Binder variants against the heme-degrading monooxygenase HmoA

Target, HmoA from Actinomycetota: MVLEVAEIKITPGQEQAFKEAYLTARELVKVSPGLRTMRMTQGVENPSRFVLLIEWDSVEAHEQGFRDTDRFPKWREAIGPFFAEPPFVEHVEDVD

Starting minibinder: GSADLLRLLGAEVPPEVIEEILRRARALSAEPFGLTPEFAEVTVRGRTYALFLKKTSPDTVVAWVWLKTLYSYPHAFELDPEGRVLRYERRRR

A model of the two together, with the target as the first chain:
């Protein structure tokens, strides 16, 4: 099991529009095989910075179950208009 | 321009991809800023490069290019309307 950590920097002033787009589009991701949990968070110190946290069975589940599917371009079309720069995505594991 | 980007990126990014970046940046420079970012892909000799471009001011296009694998952005730079490199940052994964 891995945690996807996706840092999403939004154009300042578009945060509310981004949240609304996310709440509509998130089902494209949540239906993915191998997804366990999904949570979108907003920066307190910088409200234009968002961090999407997704538990996957594996990196391969994230790639094959979502990124390589026709749902990924639909997701990017829905939320991508608000990006100030491309998201930074990494995967982390529990220490224990 | 092209010569500057070849010097900065040429070890990792083919000239064909650099020319596509410059073509897209020139097109964006002619539009109002604040537009939706452009995502694009360019495949050269079996390798696919992902692009992100956005006009961020009347005189600036931000561009990112990376080999399409995991989300990593090894090269980020700013271009003026003539394609001159205003700023460059090389990232490591």
């Amino acid at each position: 099991m891995v945690l996807e950590v996706a840092e999403i920097k939004i154009t300042p002033g578009q945060e509310q529009a981004f949240k609304e787009a996310y709440l509509t589009a998130r089902e494209l991701v949540k239906v993915s095989p191998g997804l366990r949990t999904m949570r979108m968070t907003q920066g307190v110190e910088n409200p234009s910075r968002f961090v999407l946290l997704i538990e996957w069975d594996s990196v391969e589940a994230h790639e094959q179950g979502f990124r390589d599917t026709d749902r990924f371009p639909k997701w990017r079309e829905a939320i991508g208009p608000f990006f100030a720069e491309p998201p930074f995505v990494e995967h982390v594991e529990d220490v224990d | 321009g092209s010569a500057d980007l070849l010097r900065l990126l040429g070890a990792e990014v083919p000239p064909e991809v650099i020319e596509e970046i410059l073509r897209r940046a020139r097109a964006l420079s002619a539009e109002p800023f604040g537009l939706t970012p452009e995502f694009a892909e360019v495949t050269v000799r079996g390798r696919t490069y992902a692009l992100f471009l956005k006009k961020t001011s009347p005189d600036t296009v931000v561009a990112w290019v990376w080999l399409k694998t995991l989300y990593s952005y090894p090269h980020a730079f700013e271009l003026d309307p003539e394609g001159r490199v205003l700023r460059y940052e090389r990232r490591r994964r």

Every structure here was predicted, and every binding outcome was computed from those models rather than measured.

The first candidate made the edits P37M and W64R in the starting binder, and was expected to reduce affinity. In a binder loop, M37 lay against target G80 and P81 as the proline had. On the third strand, R64 kept the tryptophan's packing against target E85 and P86 and added a salt bridge to E85. Nearby contacts shifted: binder F39 reached target P86 and binder K54 bonded to the backbone of target P81, while binder T36 left P81 and binder F52 left target F83. The new polar contacts may not have repaid the lost packing. The starting design remained the parent, the best design so far and the base for further edits.

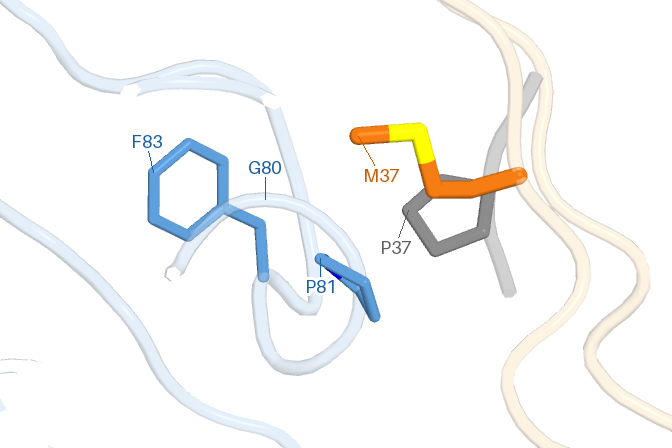
P37M beside target G80, P81 and F83, with the old side chain in gray, the new one in orange and target residues in blue. The close-ups each come from a single predicted structure, whose polar contacts are dashed; some don't hold up in repeat predictions, and the text doesn't count them.

Pairing K54H with W64Y left predicted affinity about the same. Binder K54 had hydrogen-bonded to target T11 and the backbone of target F83, whereas the shorter histidine made no lasting contact. Binder Y64 still rested on target E85 and P86 and added a hydrogen bond to E85, and contact with target G80 passed from binder P37 to F39. Either the lysine's bonds mattered little or the tyrosine offset their loss. Neither edit was kept.

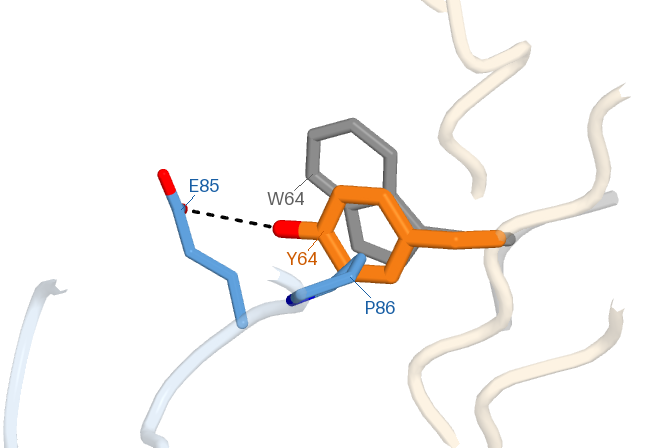
W64Y with target E85 and P86.

W64M and Y71F together were expected to reduce affinity. In the parent, W64 covered target E85 and P86, and Y71 sat against target R67 and V89. The candidate could not be placed reliably on the target, so its new contacts were unknown. Losing a flat ring at position 64 or the hydroxyl at position 71 could have been responsible, and the parent stood.

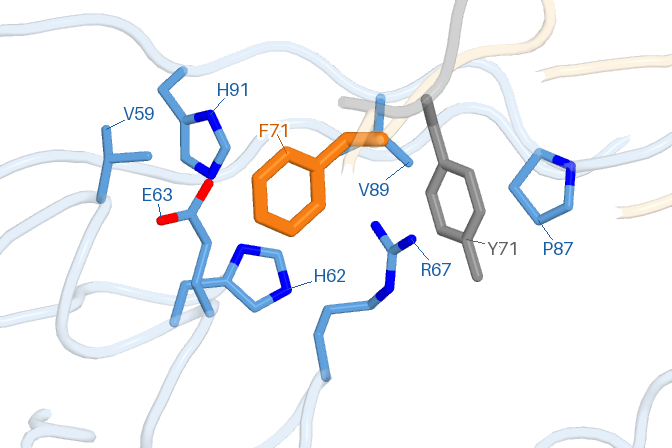
Y71F among target H62, E63, R67, V89 and H91.

A candidate carrying F39Y, F52W and K54S was predicted to lower affinity. Binder F39, on the first strand, had packed against target R76 and F83, while binder F52, on the second, lay along the target loop from F83 to P86. No dependable binding arrangement emerged after the edits. An added hydroxyl and a larger ring may have fitted this surface poorly, and serine was probably too short to replace the lysine's hydrogen bonds. The candidate was set aside.

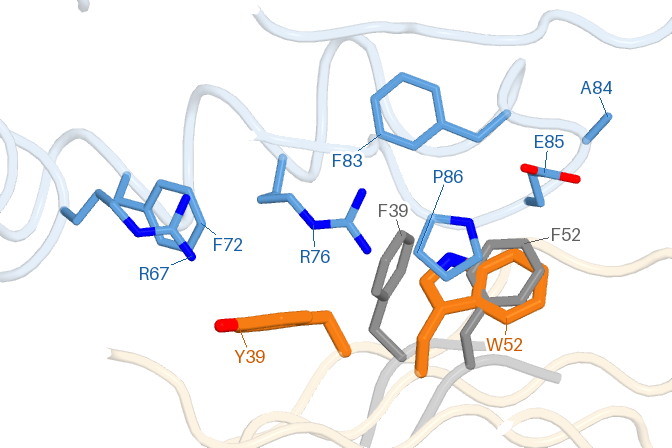
F52W and F39Y near target R76 and the stretch from F83 to P86.

With F39Q, K54Y and W66I, a large reduction in affinity was expected. The edits removed the ring that met target R76 and F83, the amine that bonded to target T11 and F83, and the tryptophan that touched target P86. The modelled complex was too uncertain to show what replaced these contacts. Putting polar glutamine at a packing position was one plausible cost, though it could not be separated from the others. The parent was unchanged.

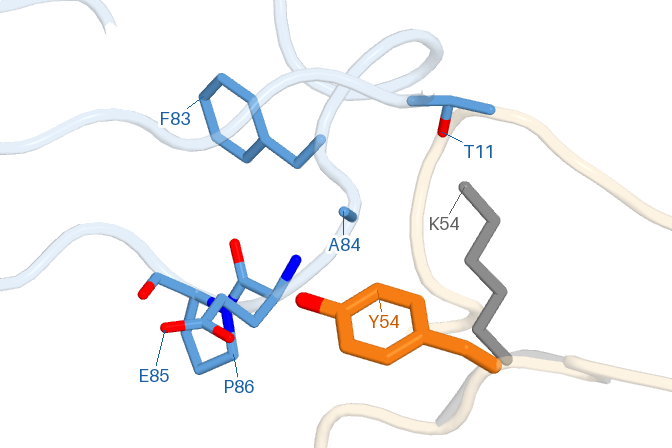
K54Y, laid onto the earlier design's pose, with target T11 and F83 through P86.

The combination of F52K, L70E and Y73M was expected to reduce affinity sharply. Binder loop residues L70 and Y73 had no consistent contact with the target in the parent, whereas F52 spanned target F83, A84, E85 and P86. Suspicion therefore fell on the flexible, charged lysine that replaced this ring, although the candidate gave no trustworthy pose in which to check. None of the edits went forward.

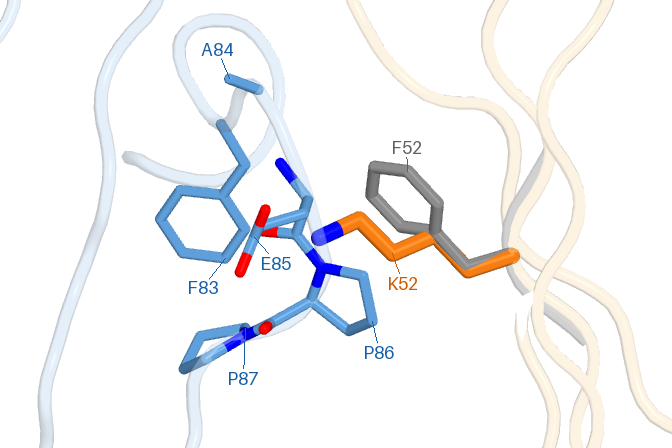
F52K, superimposed on the earlier design's pose, beside target F83 through P87.

Next came W64Y with K68Y, a pair expected to enhance affinity. Binder Y64 preserved the packing against target E85 and P86. In the following binder loop, K68 had made no stable contact, but Y68 both lay against target R67 and hydrogen-bonded to it. A tyrosine plausibly suited that arginine better than another positive charge did. Binder E41 also gained a salt bridge to target R76, and binder F39 reached target G80. This candidate became the parent, with both edits carried forward.

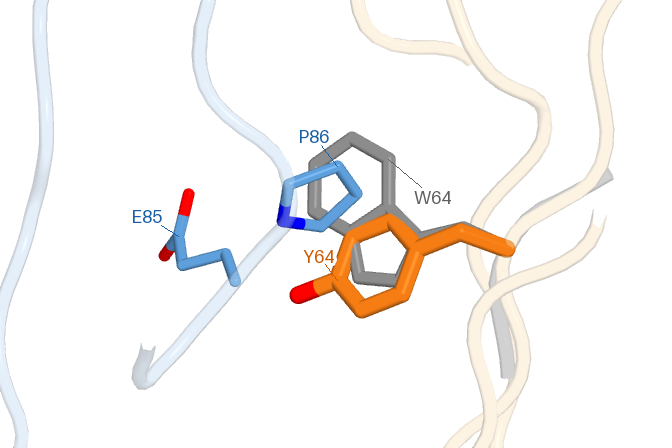
W64Y next to target E85 and P86.

Adding E41D, T69E and E78A was predicted to enhance affinity over the new parent. On the first strand, D41 held the salt bridge to target R76. Binder T69 had hydrogen-bonded through its backbone to target R67, which E69 only grazed, and binder position 78 stayed out of contact. The visible gains were at binder Y68, which added a hydrogen bond to the backbone of target R67 and packing against target F72. The loop may have settled more favorably, but no single edit could be credited. All three passed into the parent.

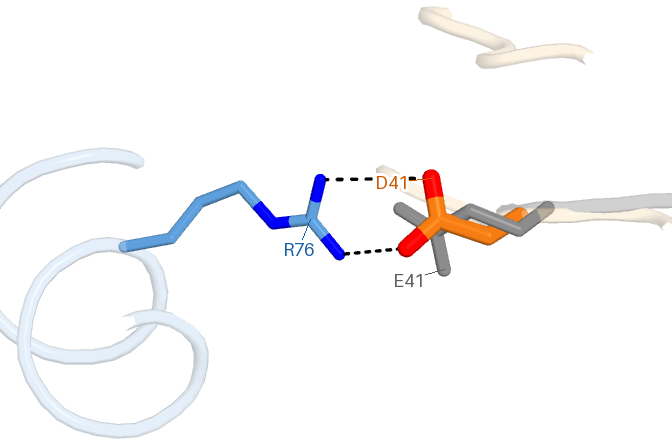
E41D facing target R76.

L35P, F39Y and K54Y were expected to reduce affinity greatly. Binder L35 had no regular target partner, F39 packed against target R76, G80 and F83, and K54 bonded to target T11 and F83. The candidate's position on the target was unresolved. Both tyrosine edits had appeared in earlier unfavorable candidates, suggesting a poor fit, though proline might also have distorted the binder loop. The parent was retained.

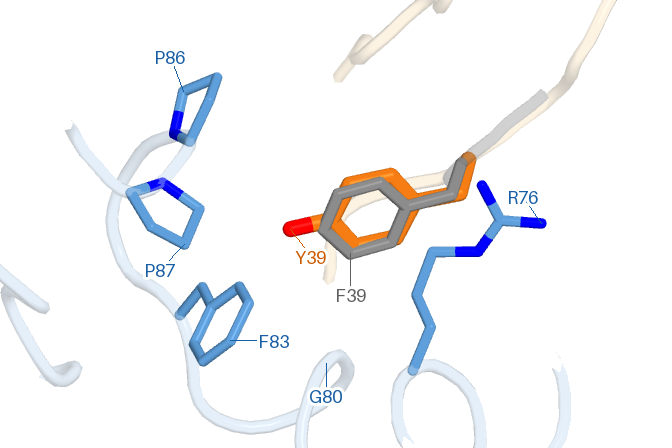
F39Y with target R76, G80, F83, P86 and P87.

For T36A with Y64W, the expectation was reduced affinity. Binder A36 touched target P81 just as threonine had, and the restored tryptophan covered target E85 and P86 just as tyrosine had, so the contacts did not explain the result. It was consistent with a preference for tyrosine at position 64, but that edit was not tested alone. The parent kept T36 and Y64.

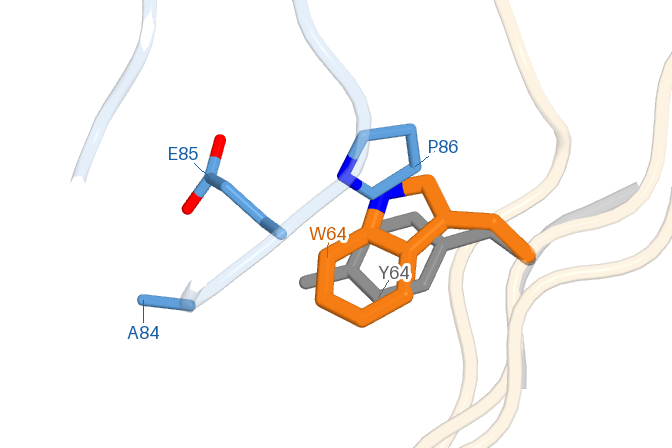
Y64W alongside target A84, E85 and P86.

Expected affinity for the candidate with L35Y, D41L and F52Y fell far below the parent's. Leucine could not reproduce the salt bridge from binder D41 to target R76, and tyrosine added a hydroxyl to the ring lying along target F83 through P86. Binder L35 had no steady contact to lose. A missing charge pair and a poorly accommodated polar group were both reasonable explanations, but the model offered no reliable pose to distinguish them. The edits were dropped.

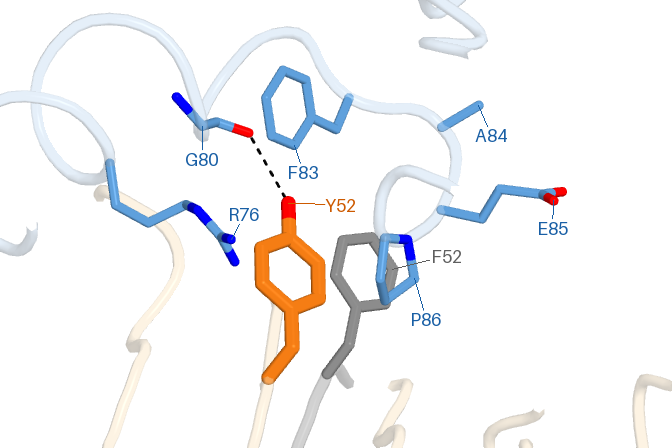
F52Y near target R76, G80 and F83 through P86.

F39W and T43S were predicted to reduce affinity. Binder W39 kept the contacts with target R76, G80 and F83, extended to target P86 and P87, and hydrogen-bonded to the backbone of G80. Binder position 43 did not engage the target in either form. However, binder K54 lost its bond to the backbone of target F83. The larger ring may have disturbed the neighboring fit even as it touched more of the target. The parent stayed in place.

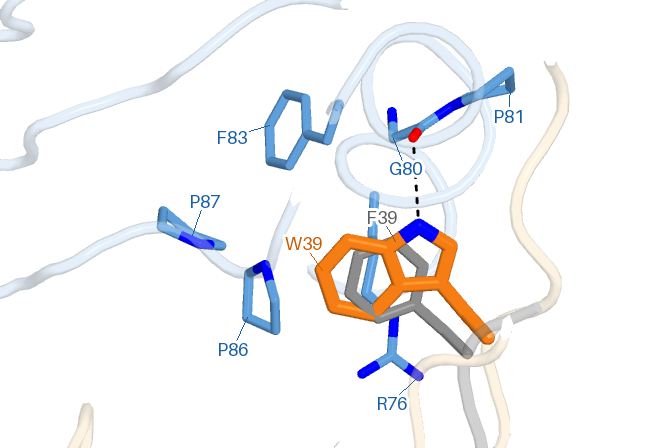
F39W among target R76, G80, P81, F83, P86 and P87.

Introducing P37R, D41G and E69Q was expected to reduce affinity by a wide margin. Binder R37 stayed against target P81 and hydrogen-bonded to target T11 and the backbones of P81 and F83. Binder Q69 bonded to target D68, and binder R93 reached target F88. In exchange, G41 gave up the salt bridge to target R76, while binder T36, K54 and Y68 lost, respectively, packing on target P81, the bond to target F83 and packing on target R67. The arginine may have competed with K54, and glycine may have loosened the first strand. Nothing was carried forward.

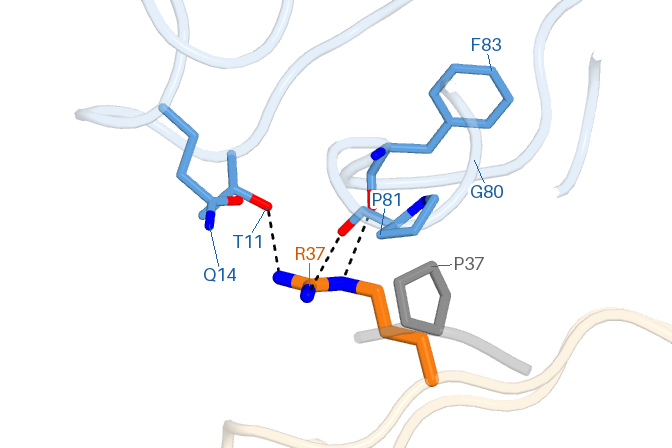
P37R with target T11, Q14, G80, P81 and F83.

The edits L35F, P37S and Y68I brought a steep reduction in predicted affinity. Binder F35 found target T11 and Q14, and S37 traded packing on target P81 for a hydrogen bond to the backbone of target G80. Binder I68 merely brushed target R67, where tyrosine had supplied hydrogen bonds and packed against both R67 and target F72. Contact with target F88 also moved from binder Y73 to R93. The loss at position 68 seemed the likeliest cost, and the parent was kept.

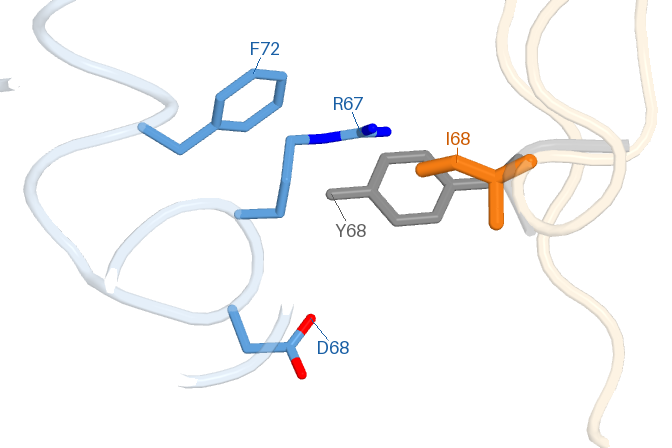
Y68I beside target R67, D68 and F72.

A candidate combining F52V and E69V was expected to reduce affinity severely. Binder E69 had only skimmed target R67, while F52 had covered target F83 through P86. The prediction did not settle on a credible complex. A small, branched valine probably could not fill the space left by the ring, although an effect of E69V on the binder loop remained possible. Neither edit was adopted.

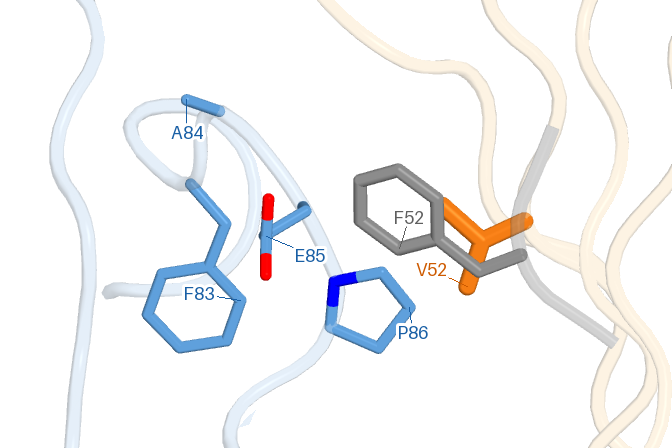
F52V against target F83, A84, E85 and P86.

After L35Q, F52I and S72A, affinity was expected to be much lower. Binder Q35, like the leucine, made no sustained contact. I52 still met target F83, E85 and P86 but missed A84, and A72 lost the serine's packing on target F88 and its bond to the backbone of target V89. Binder P37, F39 and K54 also parted from target P81, F83 and T11, respectively. New contacts, including binder Y68 with target R76 and binder P74 with target P86, suggested a shifted and less favorable fit. The parent did not change.

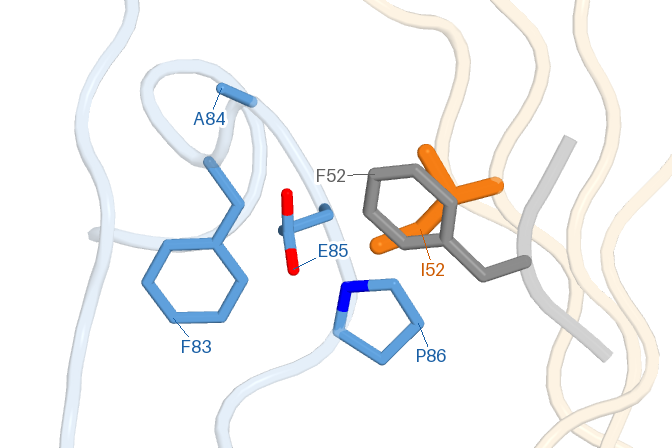
F52I along target F83 through P86.

T36A, D41E and W66G together were expected to enhance affinity. Binder A36 remained against target P81, E41 maintained the salt bridge to target R76, and G66 gave up the tryptophan's contact with target P86. Binder Y71 gained a backbone-to-backbone hydrogen bond with target V89 as binder S72 lost its bond there. Binder R93 replaced Y73 against target F88, and binder P37 regained target G80. Removing the bulky tryptophan may have let the adjoining loop reseat, but the edits were not tested separately. All three were kept.

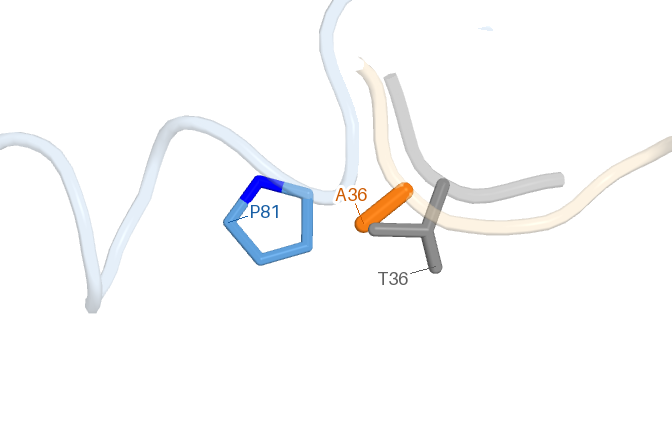
T36A next to target P81.

That candidate was the best of the series and was expected to enhance affinity greatly over the start. It differed by T36A, W64Y, W66G, K68Y, T69E and E78A, with position 41 back at glutamate.

Final minibinder: GSADLLRLLGAEVPPEVIEEILRRARALSAEPFGLAPEFAEVTVRGRTYALFLKKTSPDTVVAYVGLYELYSYPHAFALDPEGRVLRYERRRR

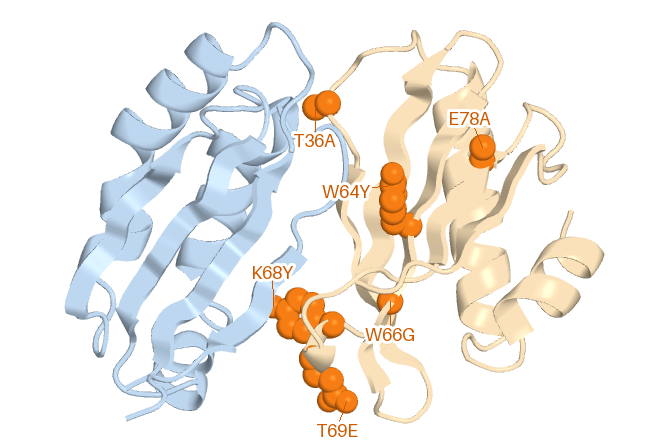
The whole final complex, with the target in pale blue, the binder in pale orange and side chains that differ from the start as orange spheres.

Overall, the predictions favored moderately sized aromatic rings over the target surface around F83 to P86: phenylalanine at binder positions 39 and 52, and tyrosine at 64. Beside these, they favored an acidic residue at 41 opposite target R76, and proline at 37 against target G80 and P81. Binder K54 supplied hydrogen bonds to target T11 and F83, although histidine was tolerated there alongside W64Y.

The favored binder loop placed Y68 against target R67 and S72 against target F88, with Y71 packed among target H62, E63, R67, V89 and H91 and hydrogen-bonded to E63 and V89. Binder R91 and R93 formed salt bridges with target E85 and E90, and position 66 needed no large side chain in the final design.

Because edits always came in groups, the cautions were inferences. The predictions argued against enlarging the rings at binder positions 39 and 52, making them polar or replacing F52 with an aliphatic residue, and against giving up the acid at 41 or the tyrosine at 68. They also disfavored gaining new contacts at the expense of the fit around target R67 and F83.